The target is a ubiquitin-like domain-containing protein from Rhizophagus: MGFDLGSKMSEITEITEITLNCLIVPFGRLHGLLLDRVTPRVTVRRSQTVSALEVAIQRELVAPYNTVRLSFYKTPDMTPMQPQDLISKFFDEEPRDDYCHIIVHPLSE

Our starting nanobody, numbered sequentially like the target: QVQLVESGGGLVQPGGSLRLSCAASGFLFSILSVNWYRQVPGQGLEWVTSIFIGNFKYYADSVKGRFTVSRDNPKSTVSLQMNSLKPEDTGVYYCMATAIESPEIRHWGQGTQVTVSS

Computed backbone of the complex, before any changes:
Amino acid sequence: MGFDLGSKMSEITEITEITLNCLIVPFGRLHGLLLDRVTPRVTVRRSQTVSALEVAIQRELVAPYNTVRLSFYKTPDMTPMQPQDLISKFFDEEPRDDYCHIIVHPLSE
Amino acid sequence: QVQLVESGGGLVQPGGSLRLSCAASGFLFSILSVNWYRQVPGQGLEWVTSIFIGNFKYYADSVKGRFTVSRDNPKSTVSLQMNSLKPEDTGVYYCMATAIESPEIRHWGQGTQVTVSS
């Protein structure tokens, strides 16, 4: 049984976007968010940083919540995702679409 | 089958204490959050406290300093210690949990009655 490496290498430019399921913790500066708005699905490019993810989440929120600074944790081990990290560091391929991938926490300061 | 069972409710005088438990079973994947709500007669559900994966804990202003939520991960149990109880704390207390898989599905217990009578 052989591997088909040739097929994989010819697909180098294929997948650039991923869709991530997030859970927004509706507390602190996010207190008052509606329960149906705490589980957004966002599509970002793997080559973007976690800072781009913050912007994408904020766009899903209405004022005044759309200016709240956010921190991000990869589930289930709650690995912190720093603003300068590439998204591809945490998600090398499209994750399962029925999982919560990221916890979004309001930045306390 | 996923199950949440609350226990520990009862009748207590103002200033007293109660400890509620929420026992979870049947979850195949990590529990993302466990949340306590209370139903006061004539009003909707009021959020009380939450504990999230990673041990983040949050409290409603009305209970902050009096209530403490804690998690015993080996036992799949979340406890709510309620101190300095007031008549306003009277209601049916429900736990609600979400799992990392299909997190939009909310799993509710059947509730436990807390009565603080003056």

All structures and binding effects here are predicted, and none is an experimental result.

The first variant makes three changes to the binder: Gly54Leu, Glu101Tyr and Pro103Ile. Gly54 grazes target Met78, Glu101 forms a salt bridge with target Arg96, and Pro103 rests on target Cys100. Predicted affinity is lower. The nanobody sits differently, with Leu54 on target Leu23, Tyr101 on target Phe27 and Ile103 on target Tyr73 and Met78, which apparently compensates poorly for the original contacts.

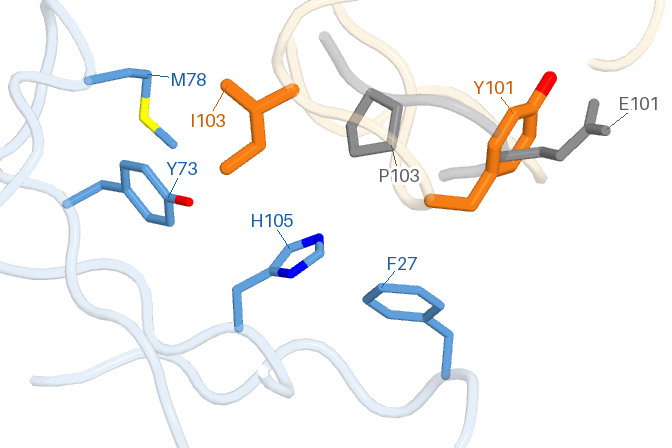
Glu101Tyr and Pro103Ile in the new pose near target Phe27, Tyr73 and Met78, with old side chains gray, new ones orange and target residues blue. Throughout, dashed lines are the polar contacts of just the one model drawn; the text counts only contacts that most of the models share.

Back on the starting design, we have Phe29Leu, Ser50Tyr and Arg106Trp. Phe29 meets target Tyr99, Ser50 meets target Phe27, and Arg106 brushes target Leu35. This variant comes out far behind in the prediction. It has no reliable placement, so contacts cannot tell us why.

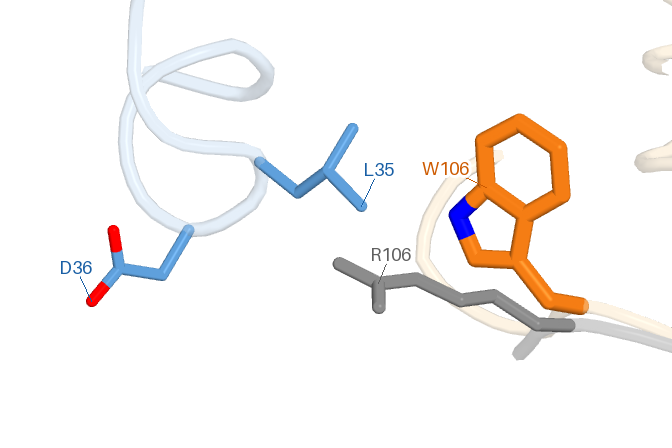
Arg106Trp overlaid on the earlier pose, beside target Leu35 and Asp36.

Next come Gly54Phe, Pro103Trp and Arg106Met, replacing the proline on target Cys100 and two light contacts. Together they are predicted to weaken binding. The pose is uncertain; perhaps the large rings are hard to accommodate.

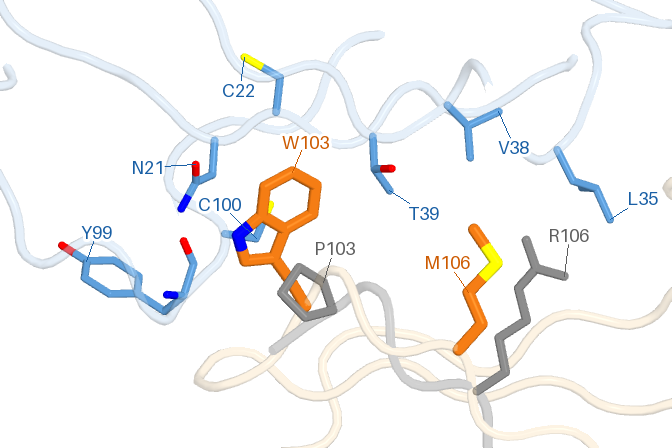
Pro103Trp and Arg106Met near target Leu35, Thr39 and Cys100.

Now take Leu32Asn, Phe56Trp and Glu101Arg. Leu32 lies against target Leu23 and Cys100, Phe56 against target Tyr73, Met78 and His105, and Glu101 pairs with target Arg96. Predicted affinity is much lower, with no dependable pose. Lost hydrophobic packing and repulsion from that arginine are both plausible causes.

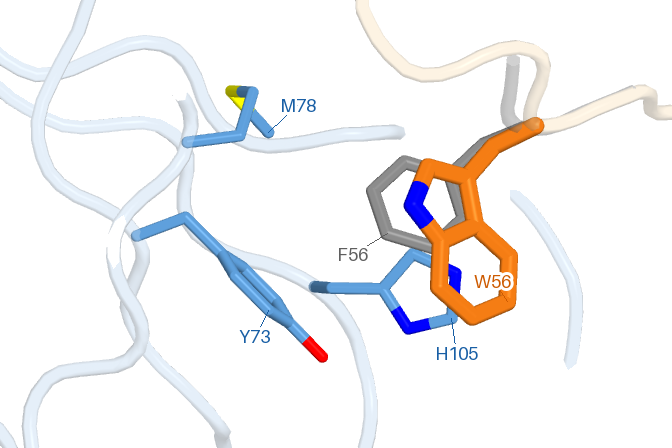
Phe56Trp overlaid on the earlier pose, with target Tyr73, Met78 and His105.

The next variant combines Ile53Met, Ile100Leu and Glu104Arg. Ile53 contacts target Pro76, Met78 and Ile103. Ile100 sits among target Thr75, Pro76, Tyr99 and Cys100, while Glu104 has no steady partner. The combination is predicted to strengthen binding and becomes the running best. Met53 keeps the same neighbors, Leu100 preserves a backbone hydrogen bond to target Cys100, and Arg104 hydrogen-bonds to both the side chain and backbone of target Thr39. That added anchor may explain the gain, though no change is tested alone.

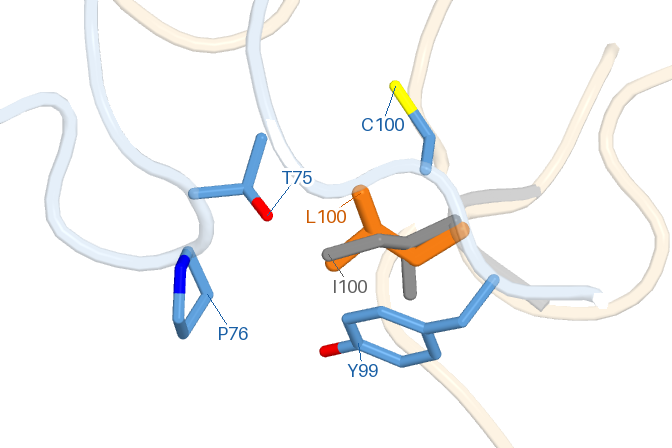
Ile100Leu among target Thr75, Pro76, Tyr99 and Cys100.

On this background, Gly54Ile adds a side chain where glycine skims target Met78. The change is predicted to be harmful. Ile54 now presses on that methionine, but binder Met53 loses it, and Arg104 loses a hydrogen bond to target Thr39. The new contact seems to cost more than it brings.

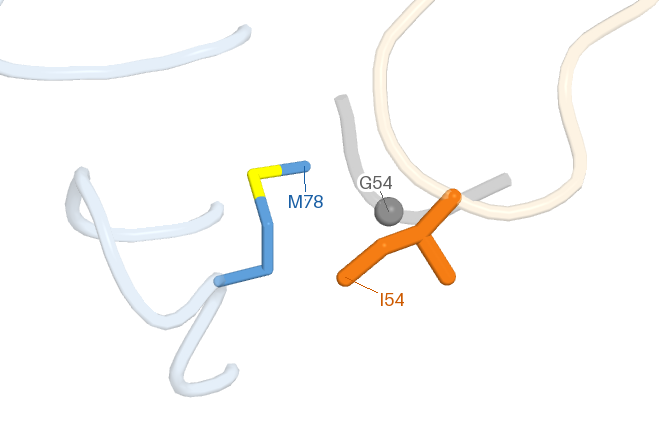
Gly54Ile beside target Met78.

Consider Ser50Leu, Met53Ile and Arg106Leu, at positions touching target Phe27, the patch around Met78, and Leu35, respectively. In the prediction, the variant falls far behind. Leu50 finds target Val25, but Ile53 and Leu106 hardly reach their partners, and Phe56 leaves target Tyr73 and His105. Looser packing across CDR2 probably contributes.

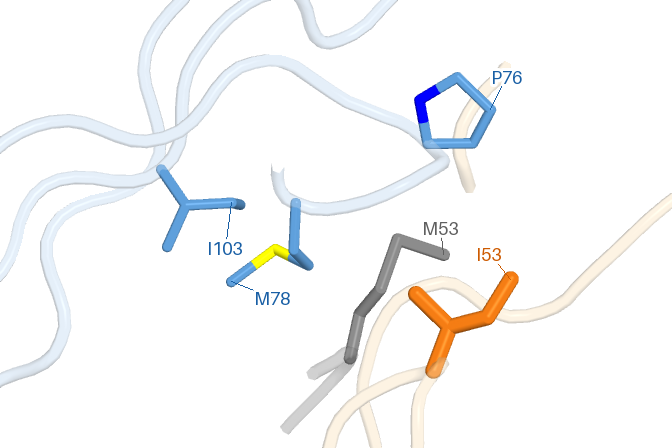
Met53Ile with target Pro76, Met78 and Ile103.

Then we have Phe29Leu, Ser102Asn and Arg104Glu. Phe29 by now has no steady contact, Ser102 hydrogen-bonds to target Asp98, and Arg104 holds target Thr39. These changes are predicted to weaken binding greatly. Asn102 keeps only the backbone bond, and Glu104 scarcely reaches the threonine, so lost hydrogen bonds are a likely cause.

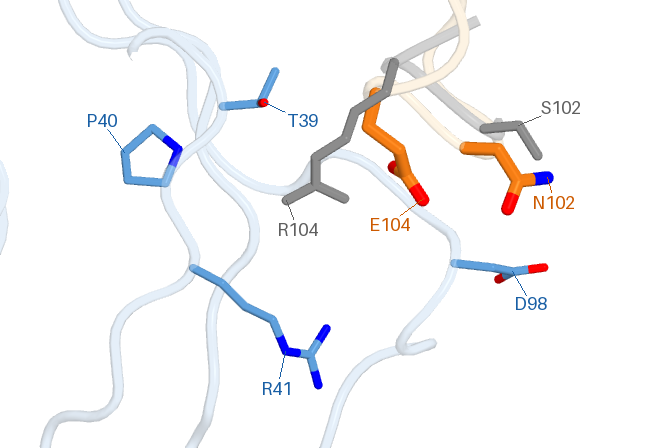
Arg104Glu and Ser102Asn near target Thr39, Arg41 and Asp98.

Ser50Asn, Phe56Glu and Ser102Asp alter the contacts with target Phe27, the Tyr73, Met78 and His105 cluster, and Asp98. The set is predicted to be very harmful, and no convincing pose emerges. Chemistry suggests two problems: a charge replaces a packed ring, and one aspartate would face another.

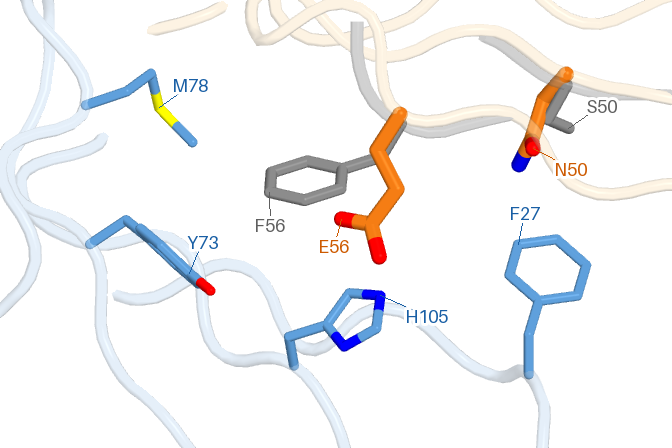
Phe56Glu and Ser50Asn overlaid on the earlier pose, near target Phe27, Tyr73, Met78 and His105.

What about Ser50Arg, Ser102Thr and Pro103Gly? The serines meet target Phe27 and Asp98, and the proline lies on target Tyr99 and Cys100. Predicted affinity is far lower. Without a trustworthy pose, we can only suspect that arginine crowds the interface or glycine loosens CDR3.

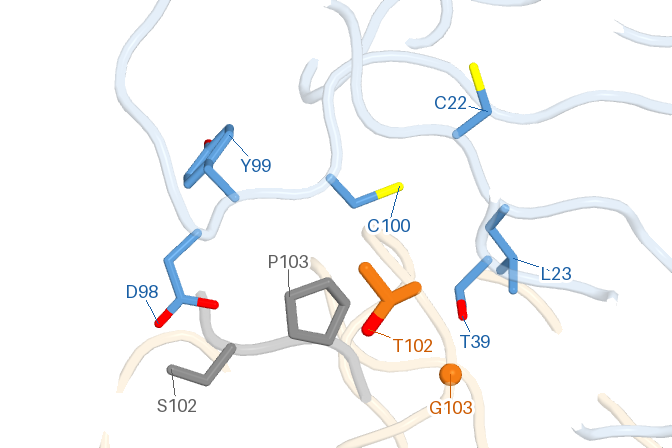
Ser102Thr and Pro103Gly overlaid on the earlier pose, near target Asp98, Tyr99 and Cys100.

Phe52Ile, on its own, replaces a ring touching target Leu23, Val25 and Phe27. It comes out ahead in the prediction and is carried forward. Ile52 keeps only target Val25, and a few neighboring contacts go too. However, framework Tyr37 and Trp47 gain target Leu35 and Pro26, respectively, and Arg106 hydrogen-bonds to that leucine's backbone. The smaller side chain may let the framework settle closer.

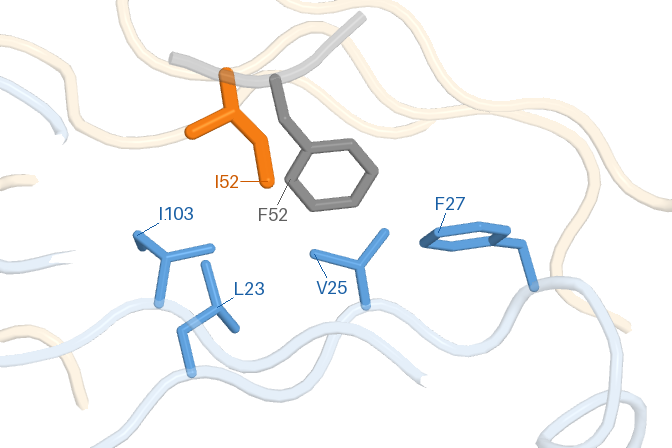
Phe52Ile with target Leu23, Val25, Phe27 and Ile103.

To that design we add Gly54Leu, Ser102Asn and Pro103Ile. Gly54 has no steady partner, Ser102 bonds to target Asp98, and Pro103 touches target Tyr99 and Cys100. Predicted affinity is lower. Binder Ile103 reaches target Leu23, Thr39 and Cys100, but Leu54 finds no lasting contact and Asn102 nearly lets go of the aspartate, which may outweigh the new packing.

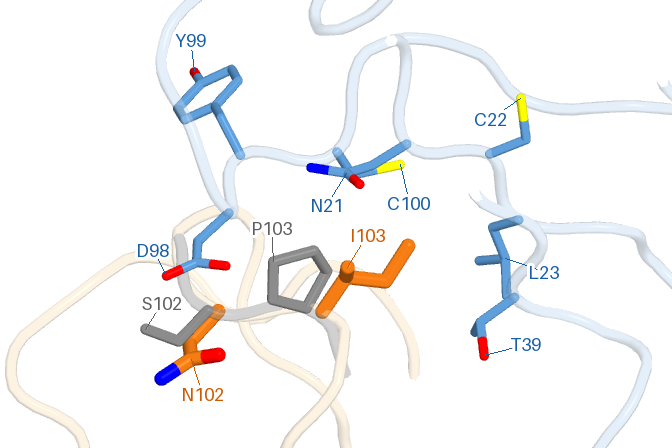
Pro103Ile and Ser102Asn near target Leu23, Thr39, Asp98 and Cys100.

Ser102Gly changes only the serine, which holds target Asp98 through backbone and side-chain hydrogen bonds. This is predicted to weaken binding. Only the backbone bond survives, suggesting that the hydroxyl is useful here, although glycine's flexibility could also matter.

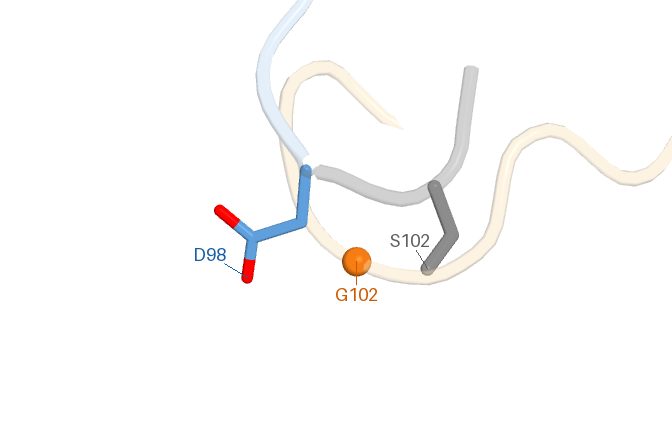
Ser102Gly beside target Asp98.

Now come Gly54Leu, Asn55Asp and Pro103Ile. Neither Gly54 nor Asn55 has a steady contact, and Pro103 still rests on target Tyr99 and Cys100. The trio is predicted to be helpful and gives us a new running best. Leu54 lies against target Asp77 and Met78, while Asp55 stays unengaged. Binder Ile103 meets target Asn21, Thr39 and Cys100 and makes a backbone bond to target Asp98. These gains apparently offset losing the Glu101 salt bridge and a Ser102 hydrogen bond. The Leu54 and Ile103 pair also appeared two variants ago, so the difference lies in keeping Ser102, adding Asp55, or both.

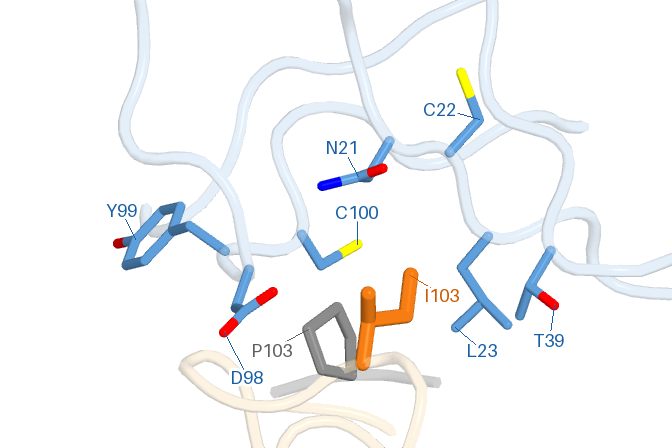
Pro103Ile among target Asn21, Thr39, Asp98 and Cys100.

Glu101Tyr follows alone, with the glutamate now simply leaning on target Tyr99. The variant comes out behind in the prediction. Tyr101 gains no new partner, while Ile52 loses target Met78, and both Ile52 and Met53 lose target Ile103. The ring may shift the binder enough to disturb CDR2.

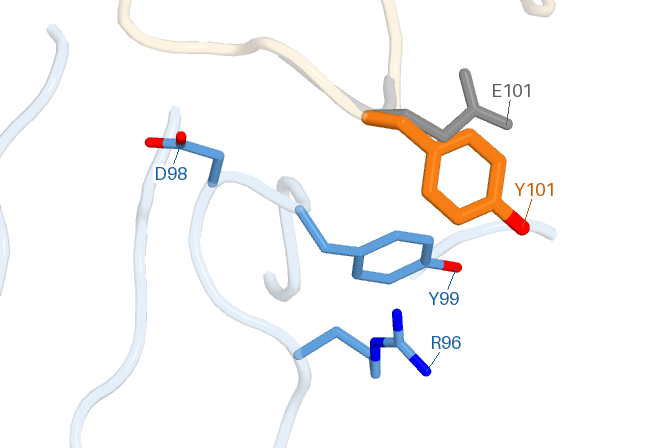
Glu101Tyr near target Arg96, Asp98 and Tyr99.

Take Leu54Asp, Tyr58Phe and Leu100Gly. Leu54 touches target Asp77 and Met78, Tyr58 hydrogen-bonds to target His105, and Leu100 nestles against target Thr75, Tyr99 and Cys100. Predicted affinity is sharply lower. Asp54 disengages, perhaps repelled by target Asp77. Phe58 keeps its packing without the hydrogen bond, and Gly100 makes only glancing contact. Any of these losses could contribute.

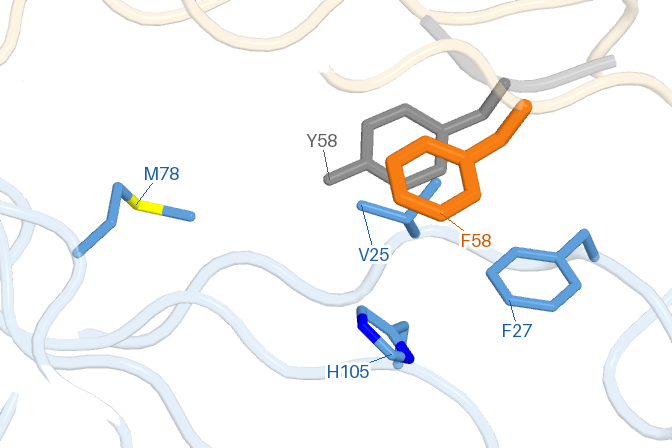
Tyr58Phe with target Val25, Phe27 and His105.

Another variant brings Val34Ile, Glu101Tyr and Ser102Asn. Val34 has no steady partner, Glu101 touches target Tyr99, and Ser102 now just grazes target Asp98. The combination is predicted to be strongly harmful. Asn102 gains a backbone bond to that aspartate, but CDR2 sheds the same contacts as with Glu101Tyr alone. The contacts do not explain the larger drop.

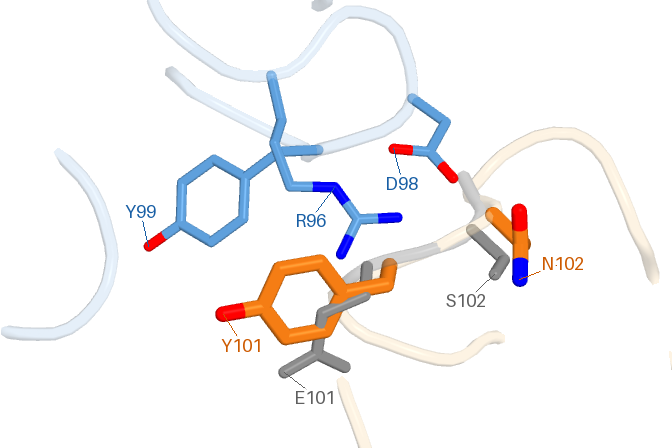
Glu101Tyr and Ser102Asn near target Arg96, Asp98 and Tyr99.

The best design overall therefore carries Phe52Ile, Ile53Met, Gly54Leu, Asn55Asp, Ile100Leu, Pro103Ile and Glu104Arg, and its predicted affinity is far higher than at the start.

Here is its sequence: QVQLVESGGGLVQPGGSLRLSCAASGFLFSILSVNWYRQVPGQGLEWVTSIIMLDFKYYADSVKGRFTVSRDNPKSTVSLQMNSLKPEDTGVYYCMATALESIRIRHWGQGTQVTVSS

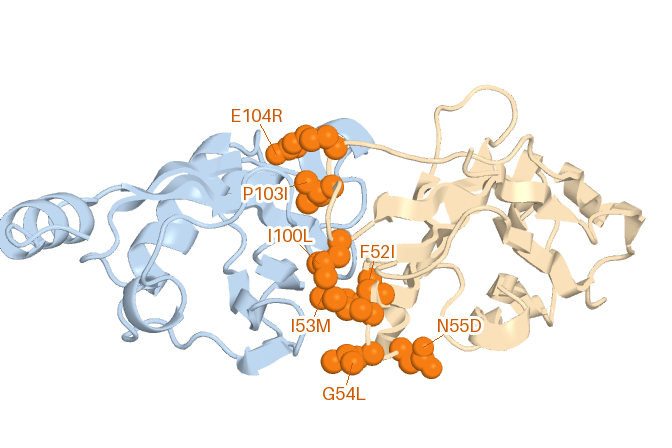
The final complex, with the target pale blue, the binder pale orange and changed side chains as orange spheres.

So what does this target want? The predictions favor aliphatic side chains at binder positions 52 to 54, with Phe56, covering the patch around target Met78 and Ile103. They favor aromatics, Trp47 and Tyr58, against target Phe27, with the tyrosine also bonding to target His105. Binder Tyr37, Arg106 and Trp108 gather around target Leu35, and Leu32 covers target Leu23.

In CDR3, they favor hydrophobic residues at 100 and 103, which pack around target Cys100 and make backbone bonds to it and to target Asp98. Serine is preferred at 102, where every variant with a replacement falls behind. Arg104 is less certain, since it ends up without its bonds to target Thr39 and near the like charge of target Arg41.

The predictions argue against tyrosine at binder position 101, glycine at 102 and isoleucine at 54, each tested alone. More tentatively, from combined changes, they disfavor larger residues at 50, acids at 54 or 56, and glycine at 100 or 103.